# Substitutions in a minibinder against a Pseudomonas phage tail assembly chaperone-like protein

The target was a phage tail assembly chaperone-like domain-containing protein from Pseudomonas, or possibly one domain of it.

Target sequence: MAIFYHLPSRSFLDTAIYSAKSIPTDAVEITRAEQMLLLAGEARGQDIAIGDNGRPALVDPAPDPGAIANQERWWRDEELERVKWLRERHRDELELGISLSLTTAQYSELLAYMQQLRDWPQSANFPDTAHRPVEPSWIAEQEDV

Starting binder, a two-helix design of 63 residues: RRFRRLLREFLRQLRRAYREFLIAIRRARDDGDGDGGEEEIEEYYIIFILRAASILRRFLRNQ

Predicted structure:
């Protein structure tokens, strides 16, 4: 049994599955071990290219601004969800008339942080992670009981 | 539009990977009337899982 990698179609071709006659002449024969390494790399987000020696090799993908922006939108959505319970608890405590877990200043900081998160994709520095909205320091000390 | 096209490509690639996996498993069982078929079958399972993960990751990256 023989295994090939064909870069133009980005396909692994196994003669257990395909006729040997159907293998393109520009396909490169590889071992099963090479196939598994290449597949594992692709699963991690790497790309396959033909190296200087004519053999398939893993490369890191070029930066994609659209993908970076989508990752930052996902981070923003996760951050909003992570802190939402603090707002809901405060609202419940006000409604019930019981002791408030957050001070008025802390609650204002929370709301401002959440608004900065909602505005993050429209920020001039988006999607630069160094310029993400910064959470109030006291949030990390909170525990959902 | 773009999402629908990407979804169709994802499903096509996944279906192809699954079909090729089934062919490989069937041949390994038919030829492996003995001990060797079980190791080959495990390799094809791993290959299918890795292919599926790669297909999914490309779909998510391209959205």
């Amino acid at each position: 049994m023989a295994i090939f990698y064909h870069l133009p179609s980005r396909s692994f071709l196994d003669t257990a599955i395909y006729s040997a006659k159907s293998i393109p002449t520009d396909a490169v024969e590889i071992t099963r071990a090479e196939q598994m390494l290449l597949l594992a790399g692709e699963a991690r987000g790497q790309d396959i290219a033909i190296g200087d020696n004519g053999r398939p090799a893993l490369v890191d993908p070029a930066p994609d601004p659209g993908a970076i922006a989508n990752q930052e939108r996902w981070w923003r959505d996760e951050e909003l969800e992570r802190v939402k319970w603090l707002r809901e608890r405060h609202r419940d405590e006000l409604e019930l008339g019981i002791s408030l877990s957050l001070t008025t200043a802390q609650y204002s900081e929370l709301l401002a942080y959440m608004q900065q998160l909602r505005d993050w994709p429209q920020s001039a520095n988006f999607p630069d992670t160094a310029h993400r909205p910064v959470e109030p320091s006291w949030i990390a000390e909170q525990e959902d009981v | 539009r773009r999402f629908r096209r990407l979804l169709r490509e994802f499903l096509r690639q996944l279906r192809r990977a699954y079909r090729e996996f089934l062919i490989a498993i069937r041949r390994a069982r038919d030829d492996g009337d003995g001990d060797g078929g079980e190791e080959e079958i495990e390799e094809y399972y791993i290959i299918f899982i890795l292919r599926a993960a790669s297909i999914l990751r490309r779909f998510l990256r391209n959205q």

The site had two main parts. A target loop bearing Ala16, Ile17 and Tyr18 faced binder helix 1. A target helix running from Arg32 through Met36 and Leu39 to Arg44, followed by Gly45 and Asp47, faced binder helix 2. All structures and changes in binding described here were predicted rather than measured.

## E20Q, S54P, R57E and R61H

This mutant ranked far lower than the starting design. Binder Glu20 had hydrogen-bonded to target Tyr18. On helix 2, Ser54 and Arg57 had bonded to the target backbone, and Arg61 had paired with target Asp47. No reliable pose emerged, so the cause was unresolved, although proline tends to disrupt helices.

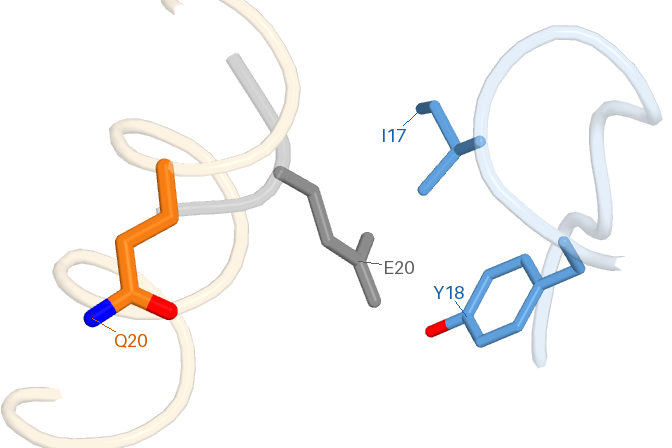
E20Q overlaid on the earlier pose near target Ile17 and Tyr18, with the old side chain gray, the new one orange and target residues blue. Throughout, dashed lines are the polar contacts of just the one model drawn; the text goes by what most predictions agree on, which may be fewer bonds.

## L50T and A53G

The pair was predicted to bind far more weakly than the starting design. Binder Leu50 had rested against target Leu39 and Ala40, whereas threonine reached only Leu39. Glycine gave up Ala53's faint contact with target Ala43, and the salt bridge from binder Arg58 to target Glu42 disappeared. Reduced nonpolar contact and a less stable helix may both have contributed.

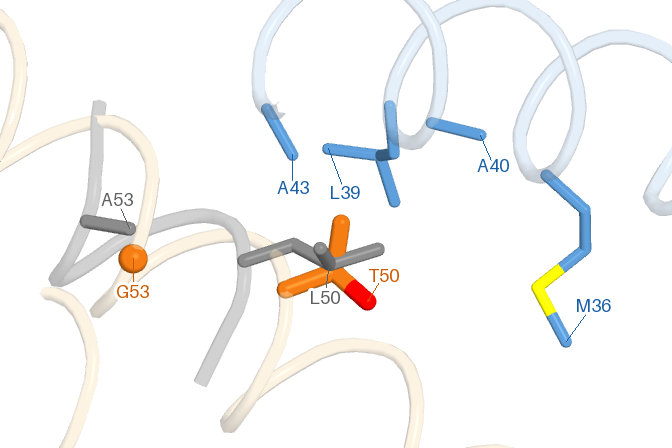
L50T and A53G with target Met36, Leu39, Ala40 and Ala43.

## R27Y and L50A

These substitutions were computed to be strongly unfavorable relative to the starting design. Tyrosine at binder position 27 lay against target Met1 and Ala16 but lacked arginine's hydrogen bond to the Ala16 backbone. Ala50, like threonine before it, touched Leu39 but not Ala40. Either loss could have mattered.

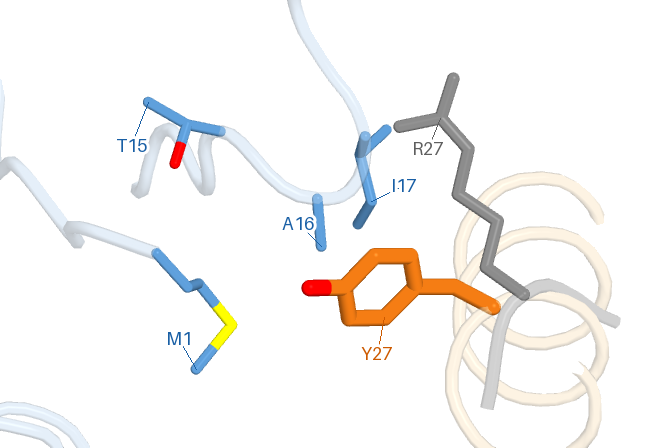
R27Y with target Met1, Thr15, Ala16 and Ile17.

## E20R, E43A, L50N and R61E

The mutant ranked far below the starting design, and its placement on the target was uncertain. It removed the binder side chains that had formed salt bridges with target Arg32 and Asp47, reversed the charge beside Tyr18, and put a polar amide where leucine had met Leu39 and Ala40. The effects could not be separated.

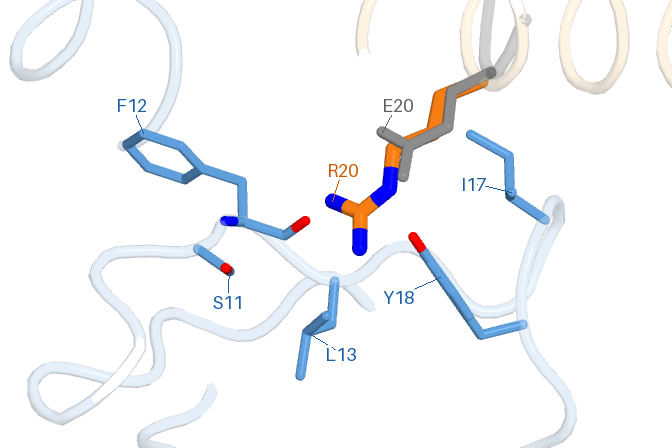
E20R overlaid on the earlier pose, with target Ser11, Phe12, Leu13, Ile17 and Tyr18.

## Y44N

Y44N was predicted to bind more weakly than the starting design. Binder Tyr44 had hydrogen-bonded to target Asp14 and Arg32 and lain against the arginine, which asparagine only grazed. Contacts from binder Ala24 to target Ile17 and from binder Arg57 to target Gly45 also lapsed. Asparagine can form hydrogen bonds too, so tyrosine's reach and ring surface probably made the difference.

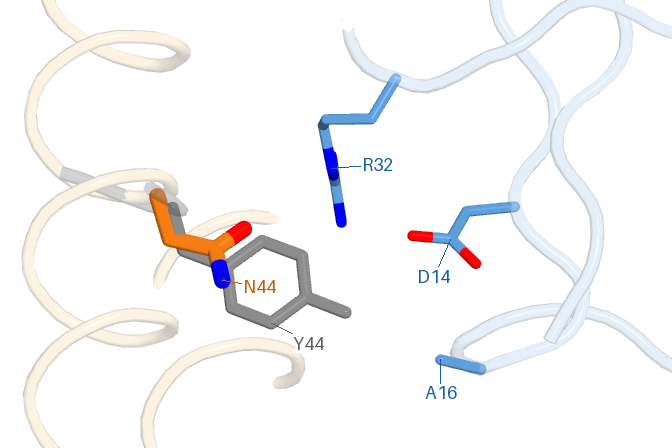
Y44N with target Asp14, Ala16 and Arg32.

## E20G

On its own, E20G ranked lower than the starting design. Binder Glu20 had lain across target Ile17 and Tyr18 while hydrogen-bonding to the tyrosine. Glycine kept only a marginal contact with Ile17, and a new contact from binder Arg27 to that residue evidently did not compensate. Glycine's flexibility may also have loosened helix 1.

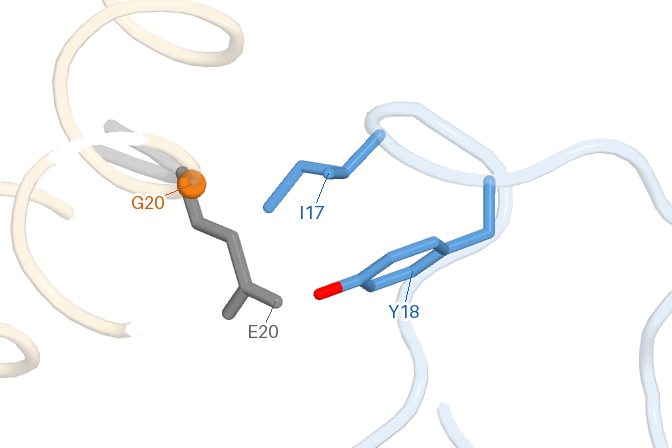
E20G with target Ile17 and Tyr18.

## E43Q and Q63M

Predicted binding was essentially unchanged, and the starting design was retained. Binder Gln43 only brushed target Arg32 and Met36, giving up glutamate's salt bridge to Arg32. At the binder's C terminus, Met63 lacked the earlier backbone hydrogen bond to target Asn70. Neither interaction appeared essential.

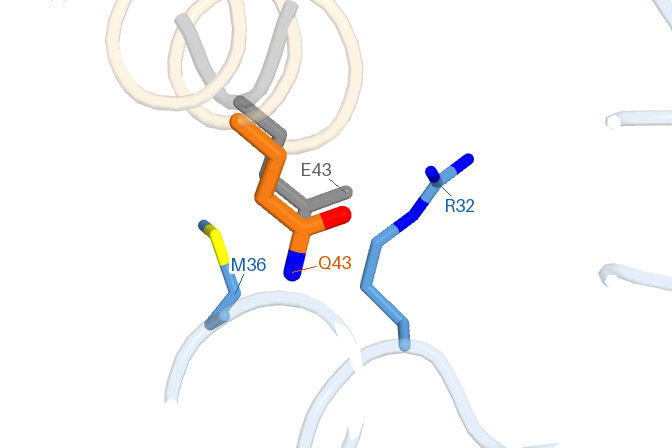
E43Q with target Arg32 and Met36.

## R57M

R57M ranked higher than the starting design and became the best design so far. Binder Arg57 had hydrogen-bonded to the backbone of target Arg44 and touched Arg44 and Gly45. Methionine lost the bond but kept both contacts and added Ala43. Elsewhere, binder Ile47 reached target Gln35, Leu50 reached target Met36, and Ser54 gained a hydrogen bond to the target Leu39 backbone. A flexible, uncharged side chain beside the target arginine may have let helix 2 settle more closely.

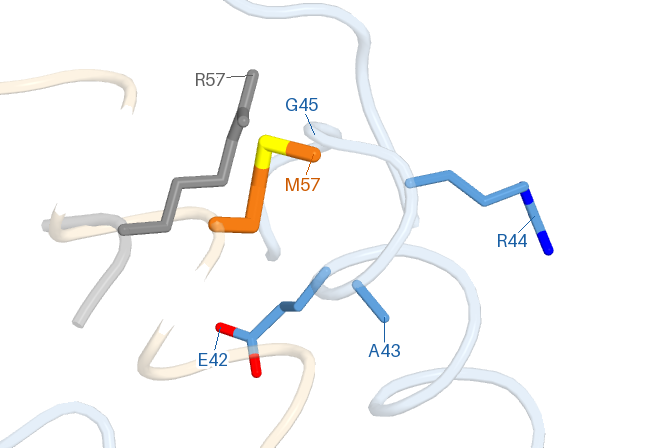
R57M with target Glu42, Ala43, Arg44 and Gly45.

## A24M, I47H, S54I and Q63A

Against the R57M design, this set was computed to be highly unfavorable, and it gave no dependable pose. Binder Ala24 had sat against target Ile17 and Ser54 against target Glu42, so larger residues may have crowded both spots. Histidine brought a polar ring to where Ile47 had met target Arg32, Gln35, Met36 and Leu39. Gln63 no longer had a lasting contact to lose.

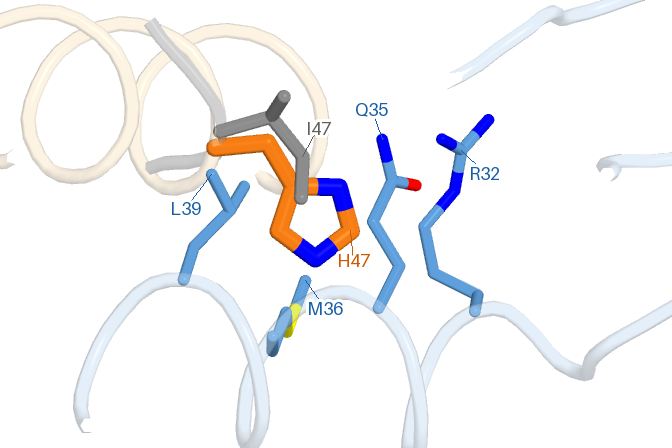
I47H overlaid on the earlier pose, with target Arg32, Gln35, Met36 and Leu39.

## R27W, A53W, M57Y and Q63D

This mutant was predicted to bind much more weakly than the R57M design. Binder Trp27 touched target Met1 and Ala16 without arginine's backbone hydrogen bond. Trp53 leaned on target Ala43, Tyr57 retained only Gly45, and Asp63 made no stable contact. Binder Leu50 lost target Met36, while Arg51 and Ser54 lost their interactions with target Leu39, suggesting that the bulky rings had displaced helix 2.

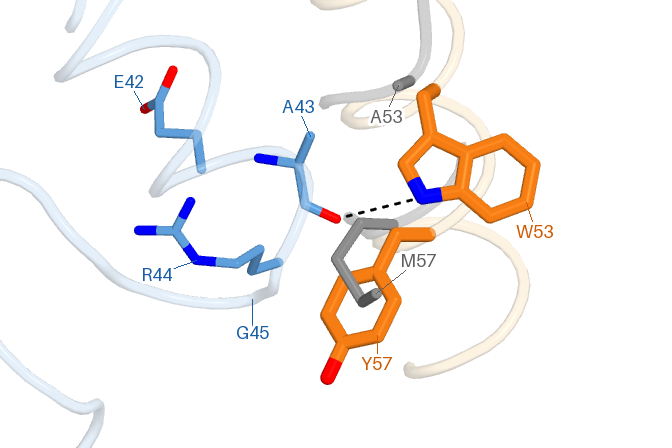
M57Y and A53W with target Glu42, Ala43, Arg44 and Gly45.

## R51K and S54A

Together these ranked above the R57M design, giving a new best design so far. Binder Lys51 lay against target Leu39 as arginine had. Ala54 stayed against target Glu42 but gave up serine's hydrogen bonds to the Leu39 and Ala43 backbones. The contacts did not explain the gain. Alanine's preference for helices may have helped, but neither substitution was tested alone.

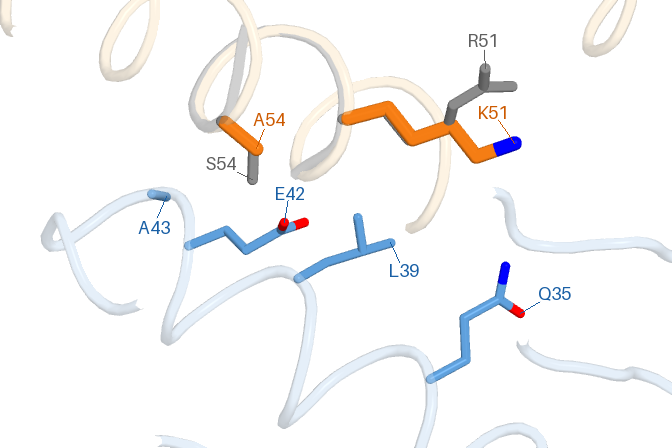
S54A and R51K with target Gln35, Leu39, Glu42 and Ala43.

## A54F and R61Y

The two substitutions ranked far lower than the best design so far. Binder Phe54 touched only target Glu42, as alanine had. Arg61 had formed a salt bridge with target Asp47, hydrogen-bonded to the Gly45 backbone and touched Pro61, and tyrosine kept none of this. Binder positions 47, 50 and 57 also lost contact with target Gln35, Met36 and Ala43, respectively. Both the missing charge and crowding at position 54 were plausible causes.

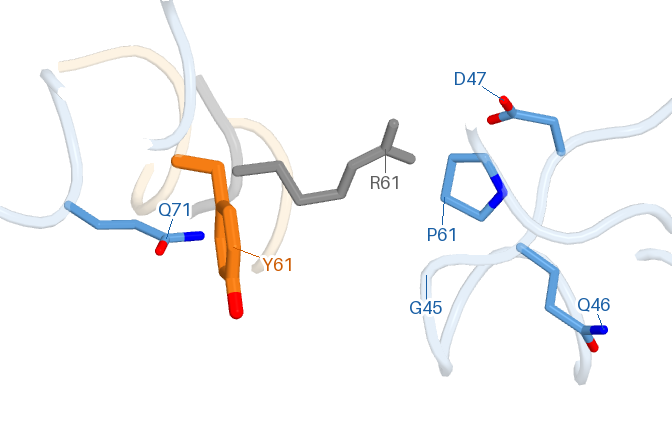
R61Y with target Gly45, Gln46, Asp47, Pro61 and Gln71.

## R1S, Y45F, I47V and N62A

This mutant was predicted to bind more tightly than the best design so far, and replaced it. Binder positions 1, 45 and 62 had no persistent target contact before or after. Val47 kept isoleucine's contacts with target Arg32, Gln35 and Met36 but not Leu39, and the salt bridge from binder Glu43 to target Arg32 was lost. The contacts did not account for the improvement, and no single substitution could be credited.

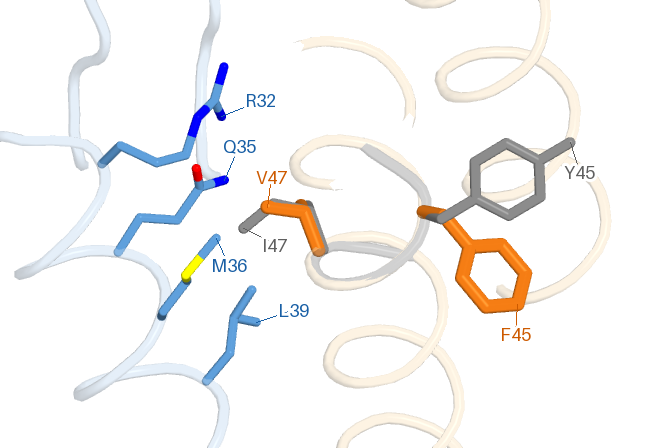
I47V and Y45F with target Arg32, Gln35, Met36 and Leu39.

## I23K and M57F

The pair was computed to be unfavorable relative to the best design so far. Binder Lys23 kept isoleucine's contact with target Ile17 and added a hydrogen bond to its backbone, and binder Tyr44 gained packing against target Asp14. However, Phe57 touched target Gly45 without reaching Ala43, and binder Arg61 lost its hold on Gly45. A charge beside Ile17 or a rigid ring at position 57 may have outweighed the gains.

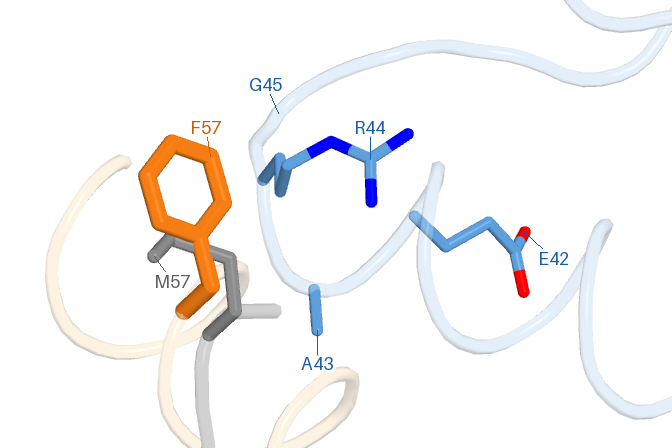
M57F with target Glu42, Ala43, Arg44 and Gly45.

## E20R, R27K, Y44H and R58L

This combination ranked far below the best design so far and could not be placed reliably. It altered binder side chains that had hydrogen-bonded to target Tyr18, Ala16, Asp14 and Arg32, and removed the charge that had paired with target Glu42. The earlier single mutants made positions 20 and 44 likely contributors.

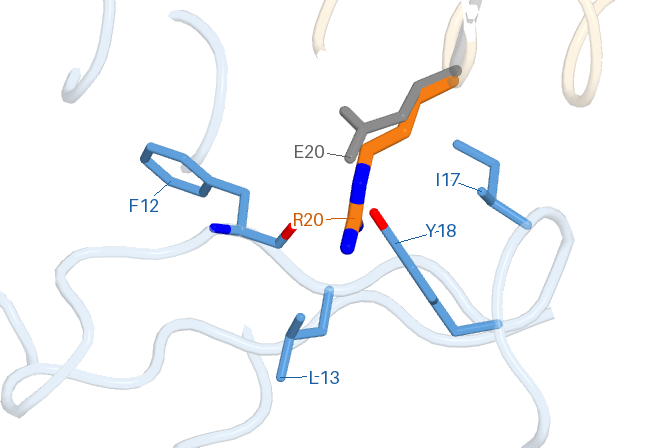
E20R overlaid on the earlier pose, with target Phe12, Leu13, Ile17 and Tyr18.

## Y18A, K51M, M57F and R58K

Weaker binding was predicted for this mutant than for the best design so far. Binder Met51 kept target Leu39 and added Phe12, and Lys58 preserved the salt bridge to target Glu42. Phe57 met target Ala43, Arg44 and Gly45, and binder Ala54 gained target Ala43. The contacts therefore did not explain the decline. The binder's own Tyr18 had made no lasting target contact but may have supported the fold.

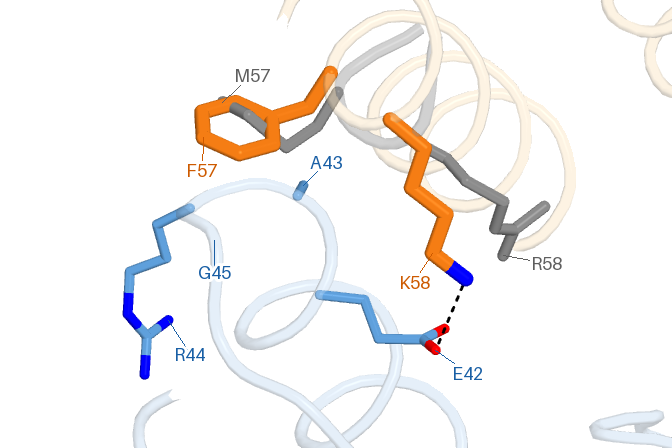
M57F and R58K with target Glu42, Ala43, Arg44 and Gly45.

## The resulting design

The best design overall carried R1S, Y45F, I47V, R51K, S54A, R57M and N62A. It ranked far higher than the starting design, and its interface was predicted with confidence.

Final sequence: SRFRRLLREFLRQLRRAYREFLIAIRRARDDGDGDGGEEEIEEYFIVFILKAAAILMRFLRAQ

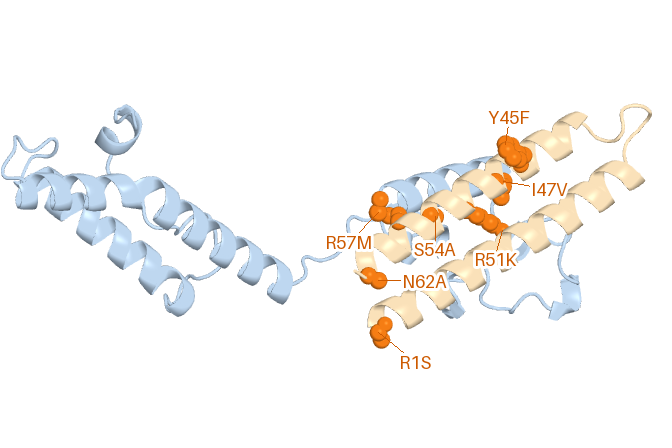
The final complex, with the target pale blue, the binder pale orange and side chains that differ from the start as orange spheres.

## What the target wanted from a binder

On binder helix 1, the predictions favored keeping Glu20, which, along with Arg16, hydrogen-bonded to target Tyr18. Nonpolar Ile23 and Ala24 covered target Ile17, and Arg27 bonded to the target Ala16 backbone.

On helix 2, they favored Tyr44 bridging target Asp14 and Arg32, with aliphatic residues at 46, 47 and 50 against the surface around target Met36 and Leu39. Lysine at 51, a small residue at 54 and flexible, uncharged methionine at 57 continued the interface toward target Gly45. Positive charges at 58 and 61 matched target Glu42 and Asp47. The salt bridge from binder Glu43 and the hydrogen bonds from Ser54 appeared dispensable.

The clearest things to avoid were glycine at binder position 20 and asparagine at 44, each unfavorable alone. The predictions also disfavored smaller or polar residues at 50, proline or bulk at 54, aromatic rings at 27 or 57, and loss of the positive charge at 61, although these were only tested alongside other substitutions.